User: The target is a bacterial tetratricopeptide repeat protein, or possibly one domain of it. The site spans several helices and the loops joining them, and the binder is an antibody Fv.

Target sequence: MSVAELYETGFQARCDGKYGYAKMMFESILGQEPNHADAQWQMGLIQGFEGDFDGSIATLQKVVDANPAHIHARYDLGMTQMMLGMDEEACAHFHEVLRQDPSHEKAKQQIAYCG

Starting design: VH: EVQLVESGGGLVQPKGSLKLSCAASGFTFSSFLMNWVRQAPGKGLEWVARIESKSKSYATYYADSVKDRFTISRDDSQSMLYLQMNNLKTEDTAMYYCVRTVRNIPDGPPGANVSYWGQGTLVTVSA VL: DIQMTQSTSSLSASLGDRVTISCRASQDISDKLNWYQQKPDGTVKVLIYYASNLQSGVPSRFSGSGSGTDYSLTISNLEQEDIATYFCQQDYNNRWTFGGGTKLEIK

In silico complex, binder last:
Amino acid sequence: MSVAELYETGFQARCDGKYGYAKMMFESILGQEPNHADAQWQMGLIQGFEGDFDGSIATLQKVVDANPAHIHARYDLGMTQMMLGMDEEACAHFHEVLRQDPSHEKAKQQIAYCG
Amino acid sequence: EVQLVESGGGLVQPKGSLKLSCAASGFTFSSFLMNWVRQAPGKGLEWVARIESKSKSYATYYADSVKDRFTISRDDSQSMLYLQMNNLKTEDTAMYYCVRTVRNIPDGPPGANVSYWGQGTLVTVSA
Amino acid sequence: DIQMTQSTSSLSASLGDRVTISCRASQDISDKLNWYQQKPDGTVKVLIYYASNLQSGVPSRFSGSGSGTDYSLTISNLEQEDIATYFCQQDYNNRWTFGGGTKLEIK
């Protein structure tokens, strides 16, 4: 299967709650392309859905550090940090999302809760 | 499956001490904020204490009614939450619940539980 | 601390009814409001988080609304299993407070 086919399959599996299968697909991508940002992002999301929020934050942080323009991963990192009460860190990510994309509606909503 | 099992409740005299435990399983305990909530017989719910996860350096918070008498703590390696209760008073008589939580946010992750409650352990403070 | 007031302490209704339970905060809590159900056996679960979000696994006949200081829980098409006490709770800060509860009985 191509990387694109693996990604689509893994994405659909994650949406269906089949996290084990989704991880197999994204791990196959990362075996071929270790720095594939979207596959790393999806792995971080799965960690969060399985309740490993600290692992999710670590994974998503690596994505945004290596890929500063990856808005989706940065937003999801901020959301996960907000759930754990890491307000300063989360709000910095939401501000950076808005700096890169001033039209980002969800980040605008989250900024309202930044103190 | 997520489980929270409280233990250590019982009958104790005023000014006595008791340590409650909550054994957690079925989730990554170290990632969650933990709370104790109590309910006196025939009364409503009262928050007692909170302990943050490692990401916020295990910061603790207490209701005024228990401050300086109760100590919340956790052991992430054993997935245990504790409540040390000292200088107990008759008004501390209650069912004590262990509560796993994350912070309230809009549009949180699909399928995530905002909080999960154990079945409680009864503490009776009586002369 | 933020006071949470449920002005109705008990409520009787019939199967199939629509009921609304009110909750008022002593200050604006920015929708950081949860609703809990406590069954007669003592079991507690969250129904609604962030004022209006339905918790996973909770029937869609439950809904939450409101903002600022005034919040409501609505139960449509009451069923026997809805016999419980309902609590609102603010999560605005690190010091939770609960409403006094509303006990729902079905005639």

How should I read the comparisons?

Reply: Every structure and binding change here is a computed prediction, not a measurement. Each round is compared with the incumbent, the best design so far. Numbering runs sequentially along each chain rather than following an antibody scheme. Binder residues are marked VH or VL, and the rest belong to the target.

User: Should VH F32L be considered a downgrade from the starting design?

Reply: No, it is predicted to be essentially a lateral move, so the start remains the incumbent. Leucine replaces an aromatic ring in CDR-H1 with a smaller hydrophobic group. Neither design docks convincingly, which leaves no reliable contacts to compare.

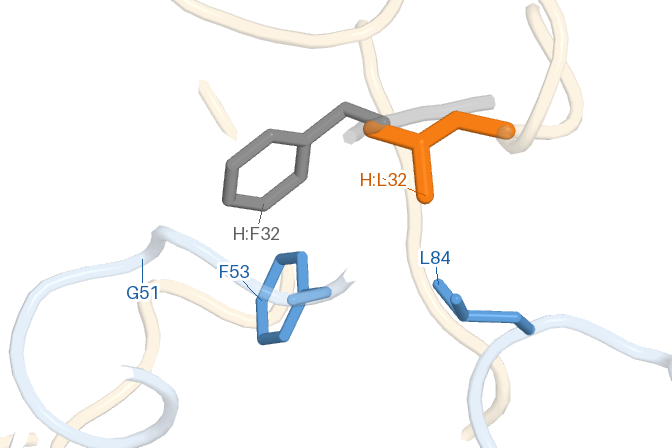
VH F32L near target Gly51, Phe53 and Leu84, with the old side chain gray, the new one orange and target residues blue. Here and below, any dashes link polar atoms that lie close in one sampled model; the description keeps to bonds found in a majority of the models.

User: Should VH F32I be avoided?

Reply: Yes, predicted binding drops, and VH Phe32 stays. Isoleucine branches closer to the backbone than leucine and may suit this loop less well, but with the placement still uncertain, contacts cannot explain the difference.

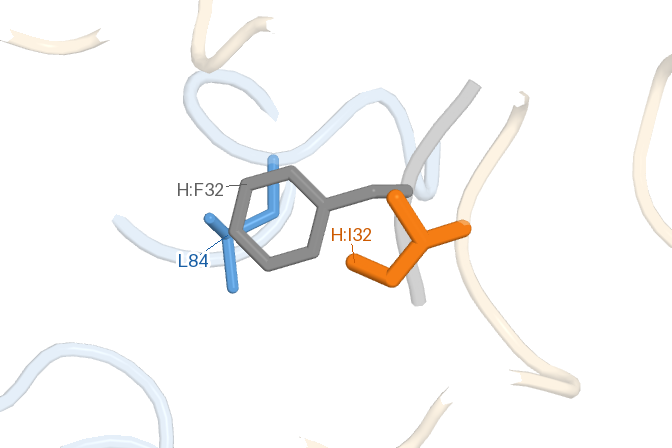
VH F32I near target Leu84, with the old binder laid onto the new pose.

User: How does the VH G108V variant bind compared with the incumbent?

Reply: It is predicted to bind more tightly and becomes the incumbent. The Fv now has a credible placement, with VH Val108 in CDR-H3 resting against Met83. Valine probably supplies a hydrophobic contact that glycine cannot, and it may also steady the loop.

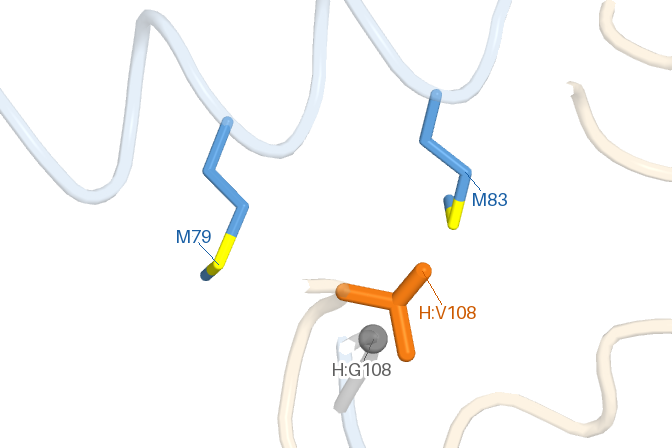
VH G108V beside target Met79 and Met83.

User: Are VH F32Y, VH I105V and VL K32P together harmful or helpful to the complex?

Reply: Helpful, by prediction, and all three carry forward. VH Phe32 lies against Phe53 and Leu84. Tyrosine keeps that packing, extends it to Asp54, and hydrogen-bonds to the Asp54 side chain and the backbone of Phe53 and Asp54. Its hydroxyl seems well suited to the polar edge of a hydrophobic patch.

In CDR-H3, VH Val105 keeps Met82 but lets go of Met83, while in CDR-L1, VL Pro32 loses the lysine's contact with Tyr113. Elsewhere, VH Arg100 gains hydrogen bonding to the Gly51 backbone, and VH Asn113 to the Phe49 backbone. The mutations arrive together, so none can take the credit alone.

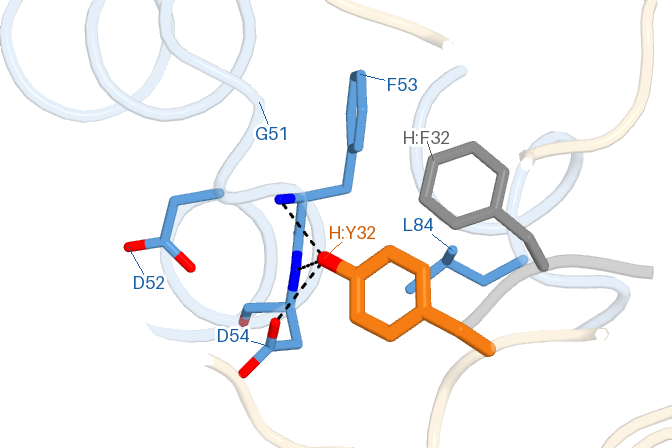
VH F32Y beside target Gly51, Asp52, Phe53, Asp54 and Leu84.

User: Is the VH P106D variant a weaker or stronger partner for the target?

Reply: Apparently neither in the predictions, so the incumbent stays. VH Pro106 in CDR-H3 leans on Tyr113, whereas aspartate only grazes Met79 and Gln110. The VH Asn113 side chain also loses its bond to the Phe49 backbone. Neither lost contact seems essential here.

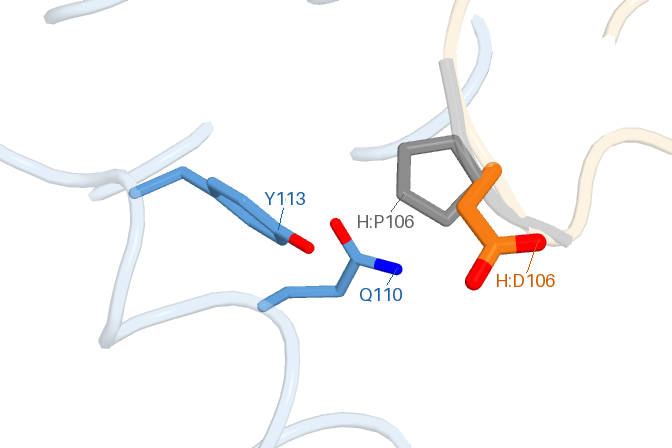
VH P106D near target Gln110 and Tyr113.

User: Is the combination of VH Y32F, VH S53I and VH P109A a downgrade?

Reply: Yes, a large predicted downgrade, and it is discarded. It removes the hydrogen-bonding hydroxyl of VH Tyr32 and the ring of VH Pro109 that sits on Phe49. It also adds bulk in CDR-H2, where VH Ser53 scarcely reaches Leu84. The variant cannot be placed reliably, and the three effects cannot be separated.

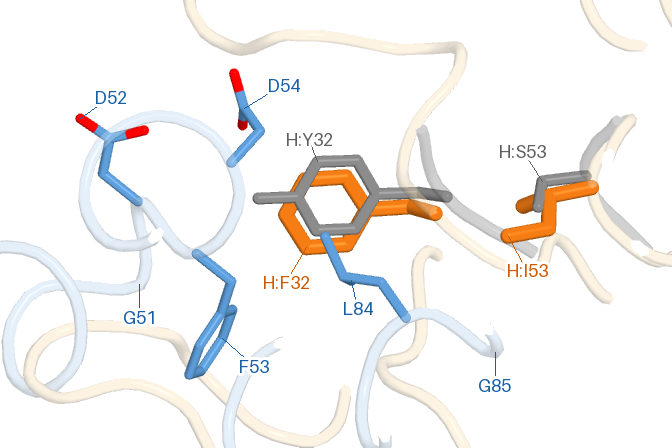
VH Y32F and VH S53I laid onto the earlier design's pose, near target Phe53, Asp54, Leu84 and Gly85.

User: Should VH V102I be avoided?

Reply: Yes, computed binding drops sharply, so valine stays. VH Val102 in CDR-H3 nestles against Phe53 and Met83. Isoleucine keeps both and reaches Leu84, and VH Val105 picks up Met79, but the VH Asn113 side chain loses its bond to Phe49. That same loss is tolerated with VH P106D, so the contacts do not explain so large a drop. The extra methyl group may crowd an already snug fit.

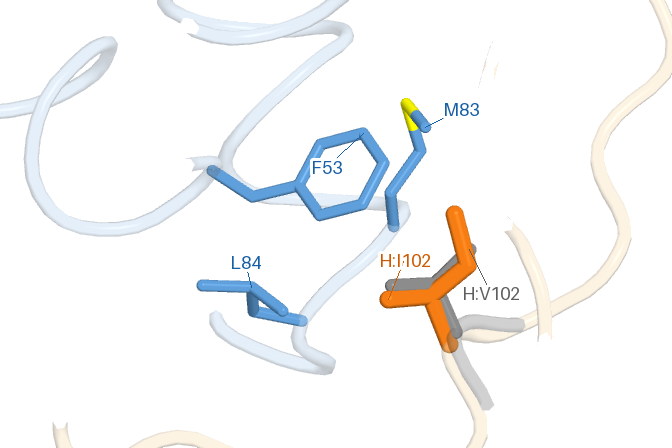
VH V102I among target Phe53, Met83 and Leu84.

User: Describe how the VH Y32W variant binds compared with the incumbent.

Reply: It is expected to bind more weakly and is not kept. Tryptophan bonds to the Gly51 backbone and lies against Gly51 and Phe53, giving up tyrosine's hydrogen bonds and its packing with Asp54 and Leu84. The Fv shifts: VH Thr28 trades Asp54 for the Gly51 backbone, VH Arg100 loses Gly51, and VH Ala112 leaves Phe53. New packing of VH Val105 on Met79 and VH Pro109 on Leu45 apparently fails to compensate. The larger ring probably cannot reproduce tyrosine's geometry.

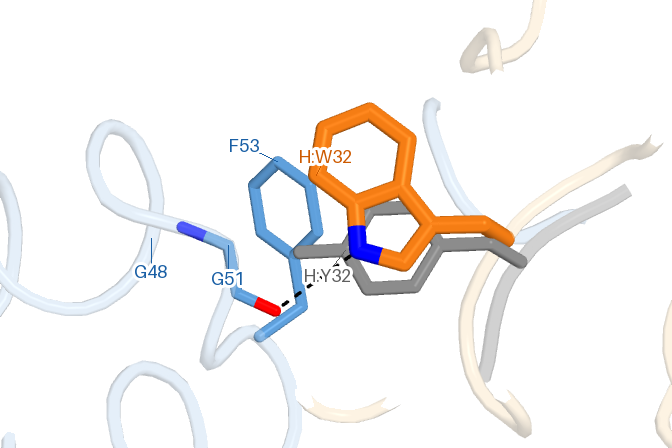
VH Y32W near target Gly48, Gly51 and Phe53, with the old binder laid onto the new pose.

User: Is VH N113D harmful or helpful?

Reply: Harmful, as modelled, so asparagine stays. VH Asn113 in CDR-H3 bonds to the Phe49 backbone through both its own backbone and its side chain. Aspartate merely skims Gly48 through Gly51 and Phe53, although VH Val102 gains contact with Leu84. A likely reason is that a carboxylate cannot donate a hydrogen bond as the amide does, and nearby Glu50 may repel it.

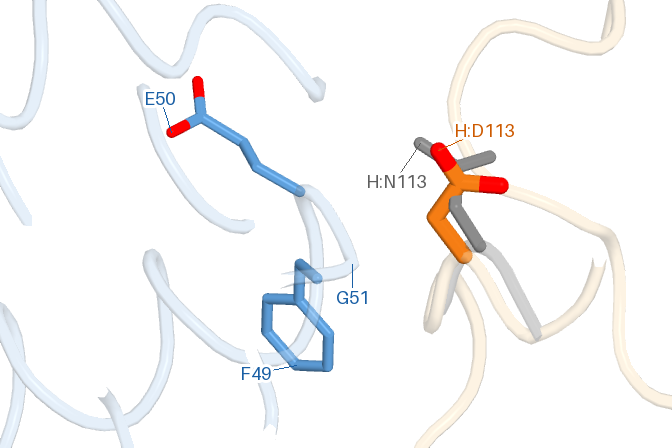
VH N113D beside target Phe49, Glu50 and Gly51.

User: Do VH A112S, VH Y116W and VL S56L make a weaker or stronger partner?

Reply: Much weaker, the prediction suggests, and none is retained. In CDR-H3, VH Ser112 touches Phe53 as alanine does, but VH Trp116 loses tyrosine's bond to the Glu50 backbone and finds no lasting contact. In CDR-L2, VL Leu56 settles against Tyr19 and Glu50, where serine only brushes Tyr19 and Phe49.

Elsewhere, VH Val102 gains Leu84, but VH Thr28 loses its bond to Asp54, VH Ser55 loses its bond to the Leu84 backbone, and VH Lys56 leaves Gly85. The added packing seems a poor trade for those hydrogen bonds, though no single mutation can be blamed.

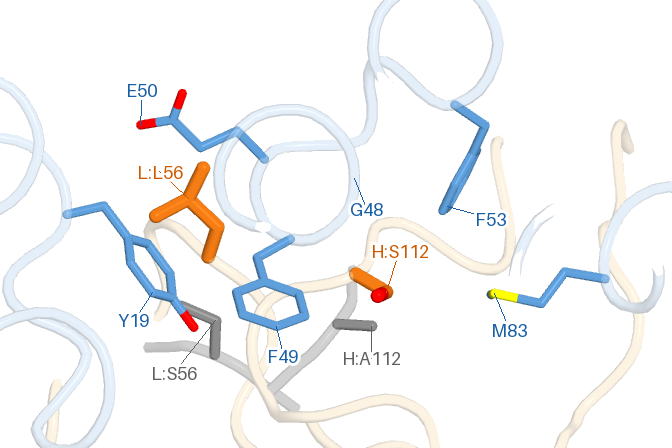
VH A112S and VL S56L near target Tyr19, Phe49, Glu50 and Phe53.

User: Would VH P106K count as a downgrade from the incumbent?

Reply: No, predicted binding is about level, and proline stays. Lysine gives up the packing on Tyr113 and hardly reaches Met79 and Gln110, while VH Asp107 loses its hydrogen bond to Tyr75. Since either charge is tolerated at VH position 106, the side chain there probably contributes little.

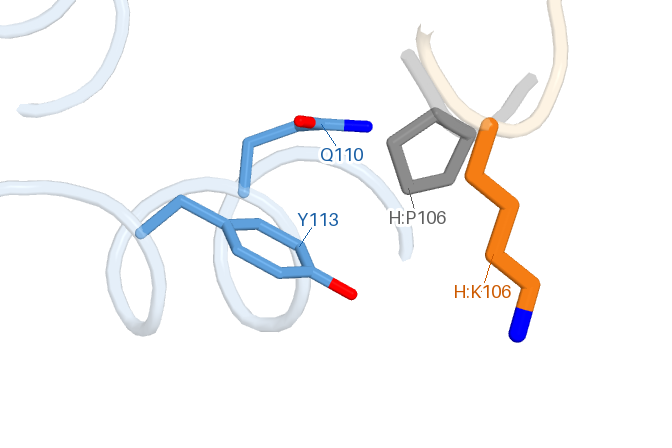
VH P106K near target Gln110 and Tyr113.

User: Is VH D107G a mutation to avoid?

Reply: No, it greatly boosts predicted binding, and the variant becomes the incumbent. VH Asp107 in CDR-H3 hydrogen-bonds to Tyr75 and lies against the target's Lys106, forming a salt bridge. Glycine surrenders all of that and only brushes Met79 and Gln110, while the backbone of VH Gly111 gains a bond to Tyr19.

Contacts alone hardly account for the gain. Glycine may let the loop adopt a better shape, or stripping water from the aspartate may cost more than its interactions repay.

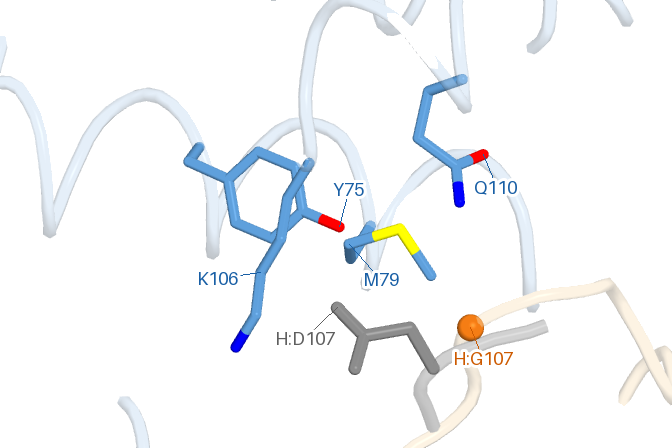
VH D107G near target Tyr75, Met79, Lys106 and Gln110.

User: How does a variant with VH R103G, VH P110Q and VH A112I compare?

Reply: It is predicted to bind far more weakly, so these CDR-H3 mutations are dropped. VH Gly103 keeps the backbone-to-backbone bond with Met83 but loses arginine's packing there. VH Gln110, like proline, makes only glancing contact with Phe49. VH Ala112 rests on Phe49 in this incumbent, and isoleucine extends to Phe53 and Met83 as well, while the VH Asn113 side chain loses its bond to Phe49. A looser loop or crowding could be responsible, but the round isolates neither.

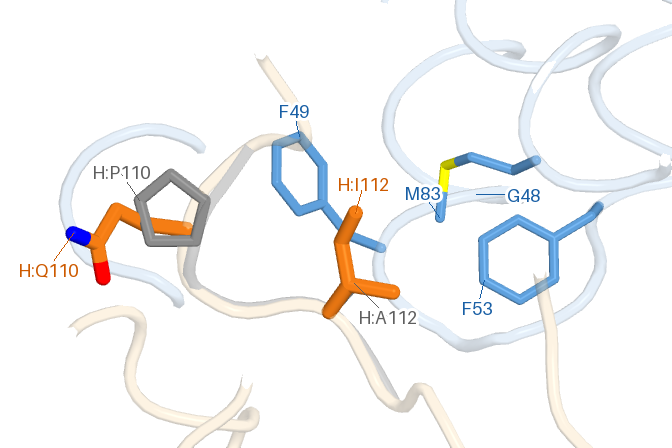
VH A112I and VH P110Q near target Gly48, Phe49, Phe53 and Met83.

User: Are VH S55D, VH G107A and VH V108L harmful or helpful together?

Reply: Very harmful in the prediction, and the incumbent stands. VH Ser55 in CDR-H2 bonds to the Leu84 backbone and touches Met86. Aspartate loses both and brings a negative charge close to Glu89. VH Ala107 and VH Leu108 only graze Met79, and valine's packing on Met83 disappears. The VH Pro106 backbone also loses its bond to Gln110, as does the VH Asn113 side chain to Phe49. Charge repulsion and a disturbed CDR-H3 are both plausible contributors.

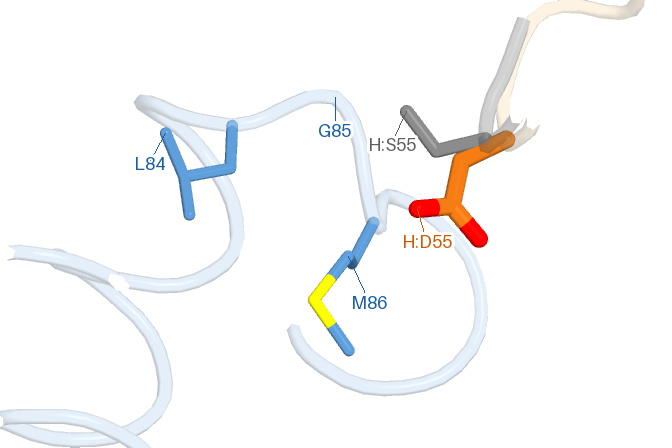
VH S55D beside target Leu84, Gly85 and Met86.

User: With VH Y32W, VH P106L and VH N113F, is the Fv a weaker or stronger partner?

Reply: Far weaker, it appears from the prediction, and the variant is set aside. In the incumbent, VH Tyr32 bonds to Phe53 and Asp54, VH Pro106 meets Gln110 and Tyr113, and VH Asn113 bonds to Phe49 and touches Glu50. The variant has no dependable placement to compare. VH Y32W is unfavorable alone in an earlier round, and phenylalanine lacks asparagine's amide, but each mutation's share is unknown.

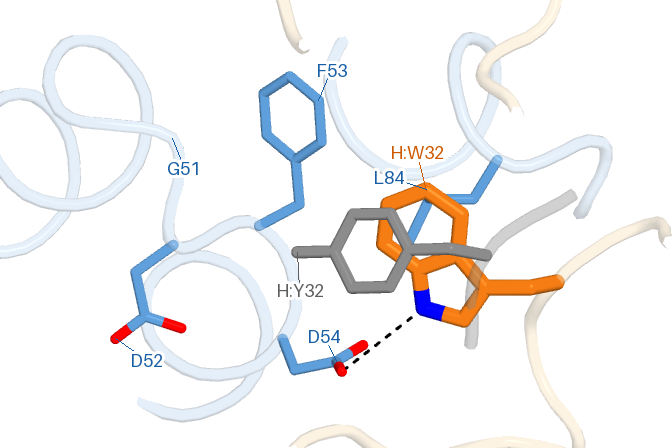
VH Y32W near target Gly51, Asp52, Phe53, Asp54 and Leu84.

User: Which design is best overall?

Reply: The one carrying VH F32Y, VH I105V, VH D107G, VH G108V and VL K32P. It is predicted to bind far better than the start, with a confidently modelled interface.

Final design: VH: EVQLVESGGGLVQPKGSLKLSCAASGFTFSSYLMNWVRQAPGKGLEWVARIESKSKSYATYYADSVKDRFTISRDDSQSMLYLQMNNLKTEDTAMYYCVRTVRNVPGVPPGANVSYWGQGTLVTVSA VL: DIQMTQSTSSLSASLGDRVTISCRASQDISDPLNWYQQKPDGTVKVLIYYASNLQSGVPSRFSGSGSGTDYSLTISNLEQEDIATYFCQQDYNNRWTFGGGTKLEIK

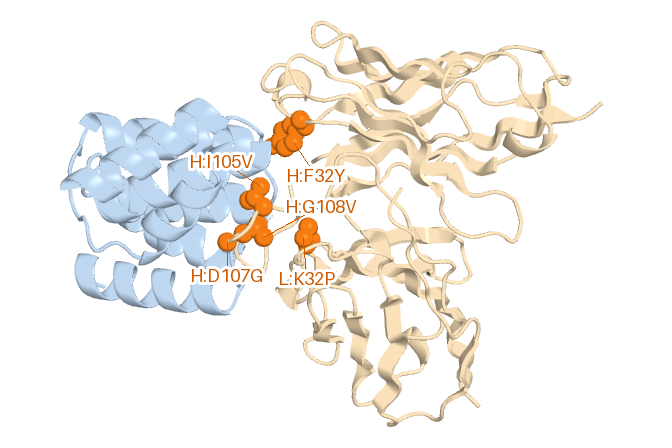
The whole final complex, with the target pale blue, the binder pale orange and side chains that differ from the start as orange spheres.

User: What does this target want from a binder?

Reply: The predictions favor compact hydrophobic side chains along CDR-H3: VH Val102 on Phe53 and Met83, VH Val105 on Met82, VH Val108 on Met83, and VH Pro109 and VH Ala112 on Phe49. They prefer glycine to aspartate at VH position 107, while VH position 106 tolerates either charge.

Around that core, they favor hydrogen-bonding groups, often directed at the target's backbone. VH Tyr32 and VH Thr28 engage Asp54, VH Ser55 meets Leu84, VH Arg100 meets Gly51, VH Asn113 meets Phe49, and VH Tyr116 meets Glu50. VH Arg103 pairs backbones with Met83, and VH Lys56 forms a salt bridge with Asp87.

They disfavor isoleucine or tryptophan at VH position 32, isoleucine at VH position 102 and aspartate at VH position 113. Negative charge near Glu89 is also suspect, though it appears only alongside other mutations. Overall, the predictions favor a close fit that preserves the surrounding hydrogen bonds over extra bulk that merely touches more of the target.